The target is large ribosomal subunit protein bL17 from Wolbachia sp. subsp. Brugia malayi.

Target sequence: MKHKIKKRKLSRCTEHRLSMLKNLSISLINHEQIITTLPKAKELRPYVEKFITIAKNKNTLHGRRLLLSRLHNNKLVVDKLLNVLASRYQGCKGGYSRVMKFSTRKGDCASMAVIELVNRDVTAKGKVCDKNKEKNEVATKS

Starting antibody Fv, with the heavy (H:) and light (L:) chains each numbered sequentially: VH: QVQLVQSGAEVKKPGASVKVSCKAFGYTFTSHAIHWVRQAPGQGLEWVGWILPEYGIANYAQKFQGRVTMTRDTSISTAYMELSRLRSDDTAVYYCARAAGYFTPFDIWGQGTMVTVSS VL: DIQMTQSPSSVSASVGDRVTIACRASESISNYLNWYQQRPGKAPQLLIYAASRLQSGVPSRFSGSGSGTDFTLTINSLQPEDFATYYCQQTRQFPLTFGGGTKLEIK

Backbone model:
């Protein structure tokens, strides 16, 4: 059973990393700026930029289905990619995000980073979770 | 409605410490970084550092490393900056400012806290 | 660290004048530049972010331009309330740094 256990560990580790990247992509697309560790930010950057490229080049029903399948069927994120971000970056060929290292803790190698969309919507930050979107949000307009 | 309210003016002697508070109103305190900027009389703006209220992680300009500590209390939506071993050239107005995210732009500023260091 | 140089350090002008303030970065900062206005005895206020984007509530007589290392704040048809000190700020990298300021005085 050692081979079976080894395969399950490798498959589970890959599945966990892929799920993490999808969740970070959703967060970055929603808020347009997030904080994470530097290694995660560096890995996330090409991963999320691929979704923007798809949205620019395949702003069609097929492209929508592709994005949904890769982003946990998150309709709000996919709609933002197709309707907002694709247009914002239409004149660009890559470089839709930047990573900004800021961890300067003494002797500690735990580096942190901000990753953000280039020319981001500064008003998008602060929307952590919209699972209560269908509920009344009018109380936040004071 | 969205505002930052700072503690009152302070007069200190050289070698003492000062702790300035900055209370946030009208927004989710943990969603935005707080930056500290100072201005000596008749001088320009100088960035001191910042804190991420959600994590309590702070980062300081090199000039202040070892003398400044930035903290927060999320239960009362308040950030703090403490500066130790005060010198006369630390005399300045100290501002807190909210970032529209983690570091840019500074869209809301506190009213400022004058810290005077004199013998 | 990225050094920000403003010019001129001060300027005298009359109501109705057009004023241009320059800001130069020691290295390319793309469009990661903000402009702040500080009236005497008051906290700074955000005018412009991302080099050219006007903050909500800021009058349209303010405009910003530039990219890379050279940036300009322009004020068309000065009003009495525009006599203040103006600061640029780079947000390309830490530490965040400000220009030395440009004081705009009534003539």
């Amino acid at each position: 059973m050692k081979h079976k256990i080894k395969k399950r560990k490798l498959s589970r580790c890959t599945e966990h990393r892929l799920s993490m990247l999808k969740n970070l992509s959703i967060s970055l697309i929603n808020h347009e700026q997030i904080i994470t560790t530097l290694p995660k930010a560096k890995e996330l950057r090409p991963y999320v930029e691929k979704f923007i490229t798809i949205a620019k080049n395949k702003n069609t029903l097929h492209g929508r289905r592709l994005l949904l399948s890769r982003l946990h069927n998150n309709k709000l994120v996919v709609d933002k990619l197709l309707n907002v971000l694709a247009s914002r970056y239409q004149g660009c060929k890559g470089g839709y995000s930047r990573v900004m290292k800021f961890s300067t803790r003494k002797g500690d190698c735990a580096s942190m980073a901000v990753i953000e969309l280039v020319n981001r919507d500064v008003t998008a930050k602060g929307k952590v979770c919209d699972k209560n979107k269908e509920k009344n949000e009018v109380a936040t307009k004071s | 409605q969205v505002q930052l309210v700072q503690s009152g003016a302070e007069v200190k002697k050289p070698g003492a410490s000062v702790k300035v508070s900055c209370k946030a109103f009208g927004y989710t305190f943990t969603s935005h970084a707080i930056h500290w900027v100072r201005q000596a009389p008749g001088q320009g703006l100088e960035w001191v550092g910042w804190i991420l209220p959600e994590y309590g992680i702070a980062n300081y300009a090199q000039k202040f490393q070892g003398r400044v500590t930035m903290t927060r209390d999320t239960s009362i939506s308040t950030a703090y900056m403490e500066l130790s071993r005060l010198r006369s050239d630390d005399t300045a107005v100290y501002y807190c400012a909210r970032a529209a995210g983690y570091f840019t732009p500074f869209d809301i500023w506190g009213q400022g806290t004058m810290v005077t260091v004199s013998s | 660290d990225i050094q920000m140089t403003q010019s001129p350090s001060s300027v005298s002008a009359s109501v109705g004048d057009r004023v241009t303030i320059a800001c130069r970065a020691s290295e390319s900062i793309s469009n990661y530049l903000n402009w702040y206005q500080q009236r005497p005895g008051k906290a700074p206020q955000l005018l412009i972010y991302a080099a050219s984007r006007l903050q909500s509530g800021v009058p349209s007589r303010f405009s910003g331009s530039g990219s890379g290392t050279d940036f300009t704040l322009t004020i068309n048809s000065l009003q009495p309330e525009d006599f203040a000190t103006y600061y640029c700020q780079q947000t390309r990298q830490f530490p965040l740094t400000f220009g030395g300021g440009t004081k705009l005085e009534i003539k």

All structures and outcomes here are computed predictions, and none has been tested by experiment.

## Trial 1: H:Tyr55

What happens with arginine in place of H:Tyr55, which rests against the target's Ile35 from CDR-H2? The model finds the antibody far less likely to bind, so the starting design remains the template, the best so far and the basis for the next change. No reliable pose emerges, but a charged side chain is plausibly a poor neighbour for a nonpolar isoleucine.

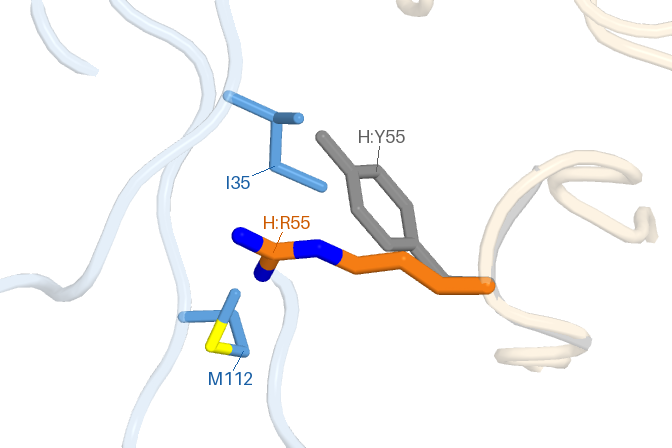
Arginine (orange) in place of H:Tyr55 (gray), laid onto the template's pose, with target Ile35 and Met112 in blue. Here and below, any dashes link polar atoms that lie close in one sampled model; only those that persist from model to model count as bonds in the text.

## Trial 2: L:Tyr32

In CDR-L1, L:Tyr32 lies against target Arg98. What does tryptophan in its place do? Predicted binding is about as likely as before, and the template stays. The larger ring keeps the Arg98 contact and also reaches target Glu116, suggesting that either aromatic face serves this spot.

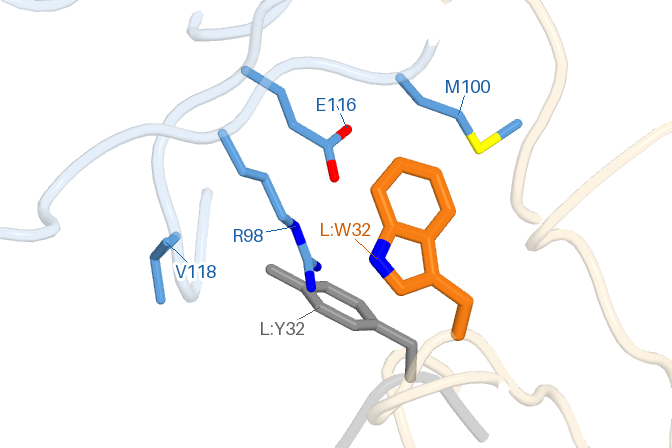
Tryptophan in place of L:Tyr32, with target Arg98, Met100, Glu116 and Val118.

## Trial 3: L:Tyr49

How does the design respond to asparagine in place of L:Tyr49, a framework residue that leans on target Val122? By the model, its chance of binding hardly moves, so tyrosine stays. Asparagine only grazes Val122, and H:Pro105 loses its packing against that residue too. These particular contacts seem to contribute little.

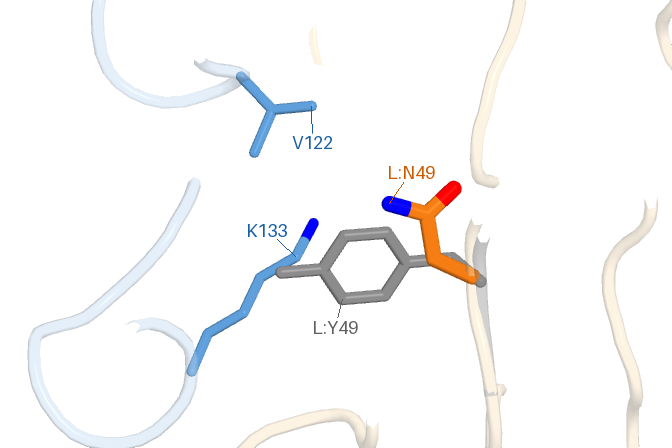
Asparagine in place of L:Tyr49, with the template laid onto the new pose, near target Val122 and Lys133.

## Trial 4: L:Thr91

The backbone of L:Thr91, in CDR-L3, hydrogen-bonds to target Arg98. What follows from methionine in its place? The variant is far less likely to bind in the prediction and is dropped. It has no dependable pose, and the old contact does not explain the loss, since methionine offers the same backbone atoms.

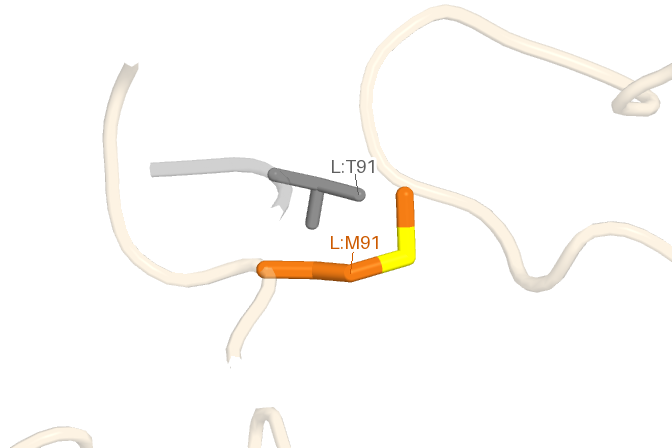
Methionine in place of L:Thr91, with no target residue close enough to be drawn.

## Trial 5: H:Gly101 and L:Tyr32

What about asparagine in place of H:Gly101 together with proline in place of L:Tyr32? The glycine, in CDR-H3, brushes target Gln33 and Lys125, while the tyrosine lies on target Arg98. The model rates binding as much less likely, and neither change is kept. It cannot place the antibody with confidence. Asparagine may crowd its loop, and proline removes an aromatic ring while restricting the backbone, but the two effects cannot be separated.

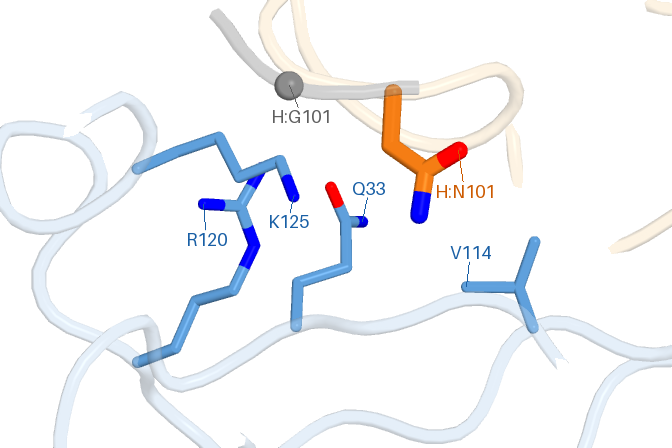
Asparagine in place of H:Gly101, laid onto the template's pose, with target Gln33, Val114, Arg120 and Lys125.

## Trial 6: L:Tyr32

How does glutamine fare in place of L:Tyr32, the ring beside target Arg98? Binding becomes far less likely, according to the model, and the template is unchanged. There is no trustworthy pose to inspect. Since tryptophan is tolerated here, the likely lesson is that a flexible polar side chain cannot stand in for a broad, flat ring.

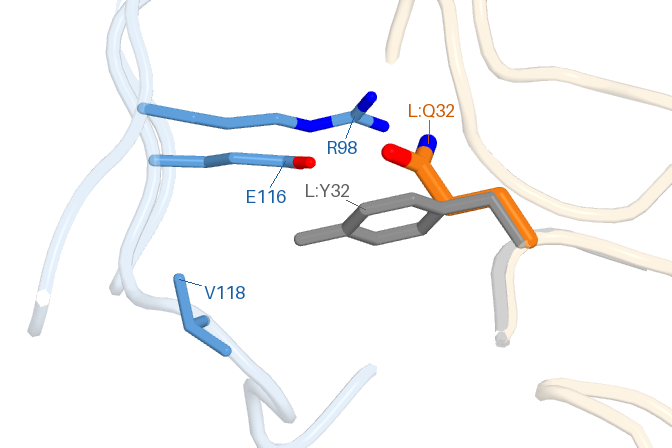
Glutamine in place of L:Tyr32, laid onto the template's pose, with target Arg98, Glu116 and Val118.

## Trial 7: L:Arg92

In CDR-L3, L:Arg92 makes a backbone hydrogen bond to target Arg98, with the two positive charges close together. What comes of tryptophan in its place? The model judges this design more likely to bind, and it becomes the template. Tryptophan keeps the backbone bond and packs against Arg98, while L:Tyr32 gains a hydrogen bond to target Glu116. Relief of charge repulsion probably helps, and an aromatic ring is a natural partner for arginine.

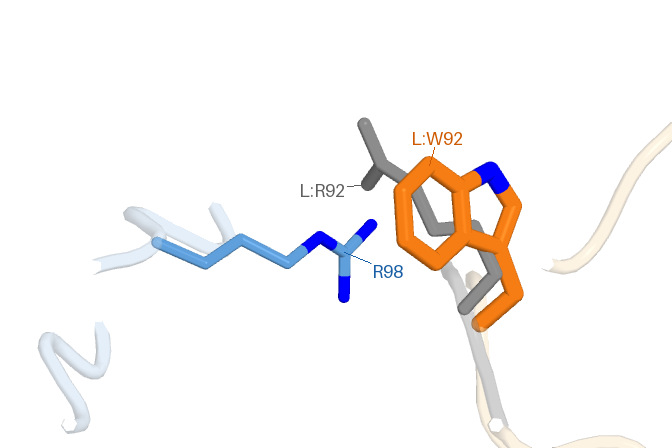
Tryptophan in place of L:Arg92, with target Arg98.

## Trial 8: H:Pro105

What is the effect of glycine in place of H:Pro105, a CDR-H3 residue that now only skims target Val122? The modelled likelihood of binding is essentially unchanged, so proline remains. Glycine makes no consistent target contact. Elsewhere, H:Ile57 meets target Phe102, while H:Thr104 reaches Val122 and trades its backbone hydrogen bond to target Arg120 for one from its side chain. The interface appears to adjust without net gain.

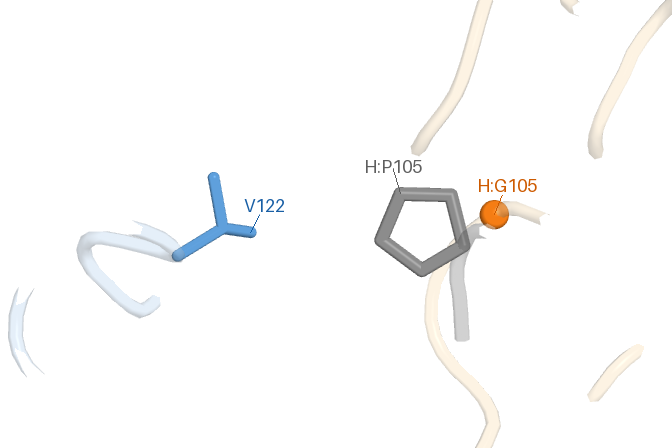
Glycine in place of H:Pro105, with target Val122.

## Trial 9: H:Phe103

From CDR-H3, H:Phe103 presses on Met100, Val114 and Glu116 in the target's strands. What if proline takes its place? The prediction makes binding far less likely, and the change is discarded. No convincing pose is found. Proline probably covers too little of this largely nonpolar patch, and it may also distort the loop.

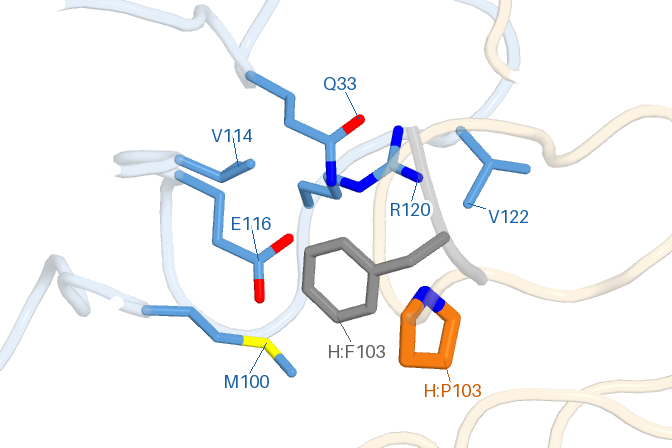
Proline in place of H:Phe103, laid onto the template's pose, with target residues including Met100, Val114 and Glu116.

## Trial 10: H:Phe103

And what of isoleucine in place of H:Phe103, facing the same target Met100, Val114 and Glu116? This variant is more likely to bind, by the model, and is the new template. Isoleucine holds on to Met100 and Val114 but no longer packs against Glu116. A compact, branched side chain may suit the nonpolar pair without crowding the charged glutamate.

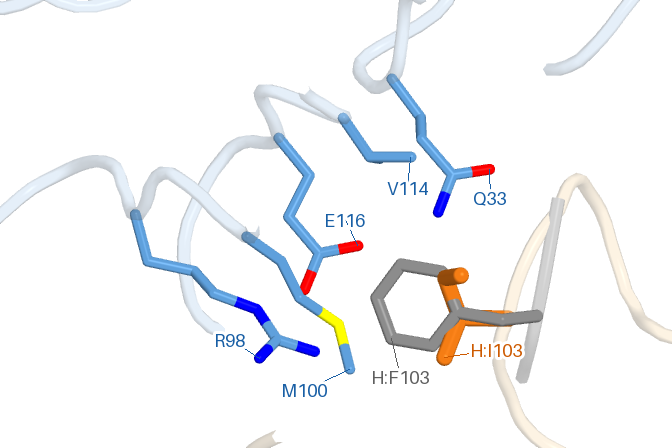
Isoleucine in place of H:Phe103, with target Gln33, Arg98, Met100, Val114 and Glu116.

## Trial 11: L:Tyr32

By now L:Tyr32 hydrogen-bonds to target Arg98 and Glu116, besides lying against the arginine. What does glutamate in its place bring? It leaves the antibody less likely to bind in the model, so tyrosine is retained. Glutamate still packs against Arg98 and forms a salt bridge with it, but also sits near the negative Glu116. That repulsion and the missing ring probably outweigh the new attraction.

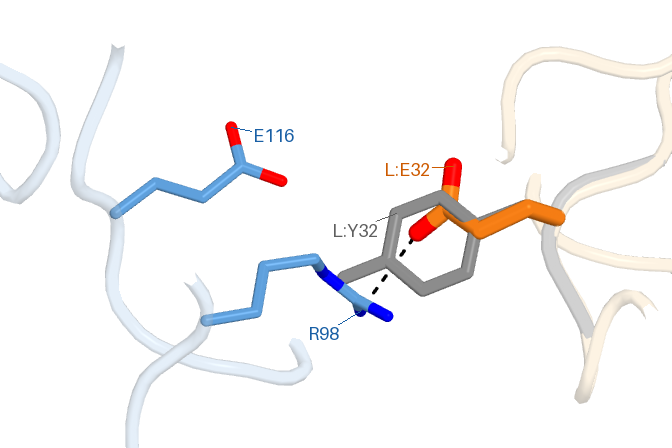
Glutamate in place of L:Tyr32, with the template laid onto the new pose, beside target Arg98 and Glu116.

## Trial 12: L:Arg53 and L:Leu96

What happens with asparagine in place of L:Arg53 and glutamine in place of L:Leu96? The arginine, in CDR-L2, rests on target Asn119 and hydrogen-bonds to the target backbone at Asn119 and Arg120. The leucine, in CDR-L3, just reaches target Met100. The predicted chance of binding falls, and the pair is set aside. Neither new residue keeps a steady hold on the target. Asparagine may be too short, or glutamine too polar for the leucine's surroundings, but the trial cannot tell which matters.

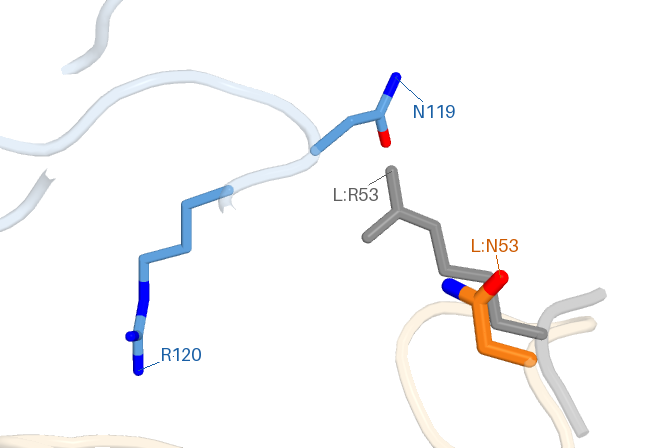
Asparagine in place of L:Arg53, with target Asn119 and Arg120.

## Trial 13: L:Trp92

In the current template, L:Trp92 meets target Arg98 through a backbone hydrogen bond. How does tyrosine do in its place? The model sees the two designs as about equally likely to bind, and tryptophan stays. The backbone bond persists, which fits the idea that the earlier gain here owes more to removing a positive charge than to tryptophan's particular shape.

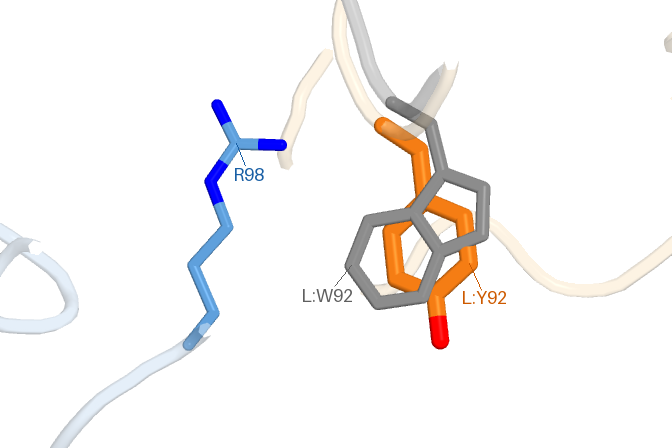
Tyrosine in place of L:Trp92, with target Arg98.

## Trial 14: H:Ile103 and L:Trp92

What results from asparagine in place of H:Ile103, which touches target Met100 and Val114, plus leucine in place of L:Trp92, whose backbone bonds to target Arg98? Together they make binding far less likely in the prediction, and the template stands.

Asparagine hydrogen-bonds to target Gln33 and keeps Met100, but lets go of Val114. Leucine preserves the backbone bond. Meanwhile H:Pro105 gains contact with target Val122, and L:Tyr32 loses its hydrogen bond to target Glu116. A polar amide on a nonpolar patch is a plausible cause, though leucine may share the blame.

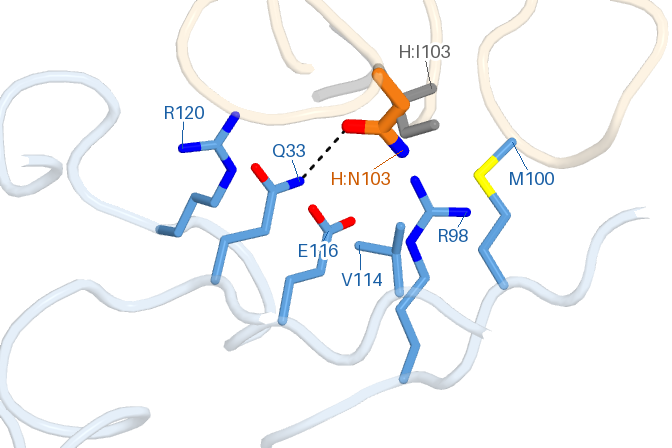
Asparagine in place of H:Ile103, with target residues including Gln33, Met100 and Val114.

## Trial 15: H:Tyr55 and H:Ala100

How does the antibody fare with isoleucine in place of H:Tyr55 and leucine in place of H:Ala100? The tyrosine now makes only glancing contact with target Ile35, and the alanine, in CDR-H3, bonds through its backbone to target Arg120. The model finds the result more likely to bind, and both changes enter the template.

Isoleucine settles against target Val128, while leucine keeps the backbone bond and adds contact with target Val122. H:Tyr102 changes partners on the target, giving up Ile34, Val114 and a hydrogen bond to Lys125 for contact with Gly126 and a hydrogen bond to the backbone of Lys127. L:Tyr32 also packs against target Glu116. Better nonpolar coverage of the target's loop valines may explain the gain, but neither change can be credited alone.

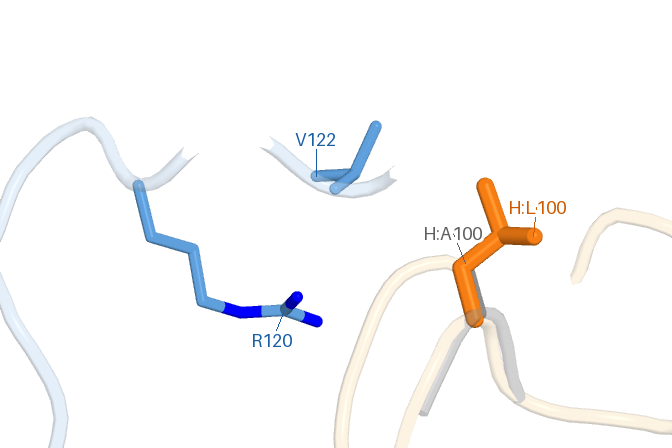
Leucine in place of H:Ala100, with the previous template laid onto the new pose, beside target Arg120 and Val122.

## Trial 16: H:Tyr102 and L:Thr91

What about tryptophan in place of H:Tyr102 with aspartate in place of L:Thr91? The CDR-H3 tyrosine contacts target Gln33, Ile35, Gly126 and Lys127, hydrogen-bonding to the backbone of Lys127 and through its own backbone to Gln33. The threonine's backbone bonds to target Arg98. Binding is less likely, by the model, so neither change is carried forward.

Both new residues keep the bonds made by their own backbones. Tryptophan adds contact with target Val114 and Val128 but lacks the hydrogen bond to Lys127. Packing is also lost between L:Tyr32 and target Glu116, and between L:Trp92 and Arg98. The missing hydroxyl or a disturbance of the light-chain loops by aspartate could be responsible.

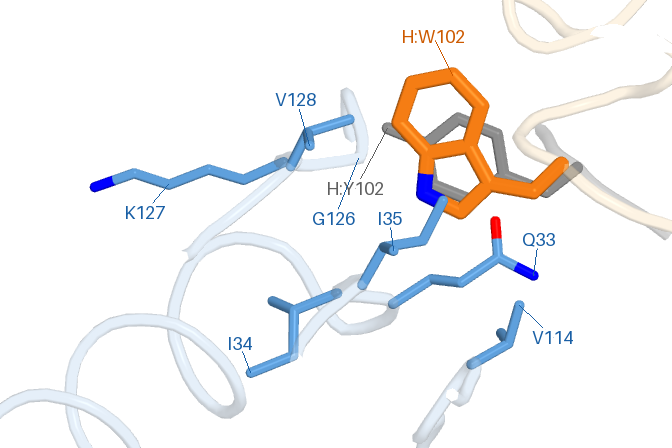
Tryptophan in place of H:Tyr102, with target residues including Gln33, Ile35, Val114, Lys127 and Val128.

## What this target wants

The best design comes from trial 15 and is far more likely to bind than the starting antibody, by the model. It carries H:Ile55, H:Leu100, H:Ile103 and L:Trp92.

Final sequence: VH: QVQLVQSGAEVKKPGASVKVSCKAFGYTFTSHAIHWVRQAPGQGLEWVGWILPEIGIANYAQKFQGRVTMTRDTSISTAYMELSRLRSDDTAVYYCARALGYITPFDIWGQGTMVTVSS VL: DIQMTQSPSSVSASVGDRVTIACRASESISNYLNWYQQRPGKAPQLLIYAASRLQSGVPSRFSGSGSGTDFTLTINSLQPEDFATYYCQQTWQFPLTFGGGTKLEIK

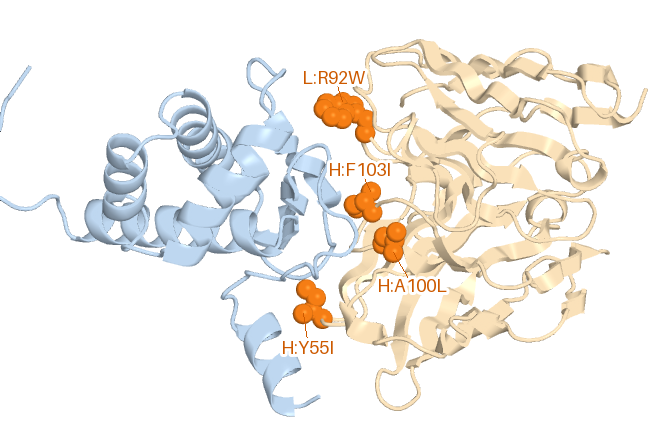
The whole final complex, with the target pale blue, the antibody pale orange and the side chains that differ from the start as orange spheres.

Around target Arg98 and Glu116, the predictions favor uncharged aromatic residues, either tyrosine or tryptophan, at L:32 and L:92. They also favor keeping L:Thr91, whose backbone joins that of L:92 in holding Arg98.

On the target's strands, they favor a nonpolar side chain at H:103 against Met100 and Val114, with isoleucine ahead of phenylalanine. Toward the target's loop, H:Ile55 and H:Leu100 are favored as a pair, covering Val128 and Val122. H:Tyr102, which spans strand and loop, and L:Arg53 seem worth keeping, though each is changed only alongside another residue. H:Trp50 and L:Phe94 meet target Phe102 in both the starting and final designs, but their importance is untested.

The predictions argue against arginine at H:55 or L:92, methionine at L:91, proline and probably polar side chains at H:103, and losing the ring at L:32, even in exchange for a salt bridge.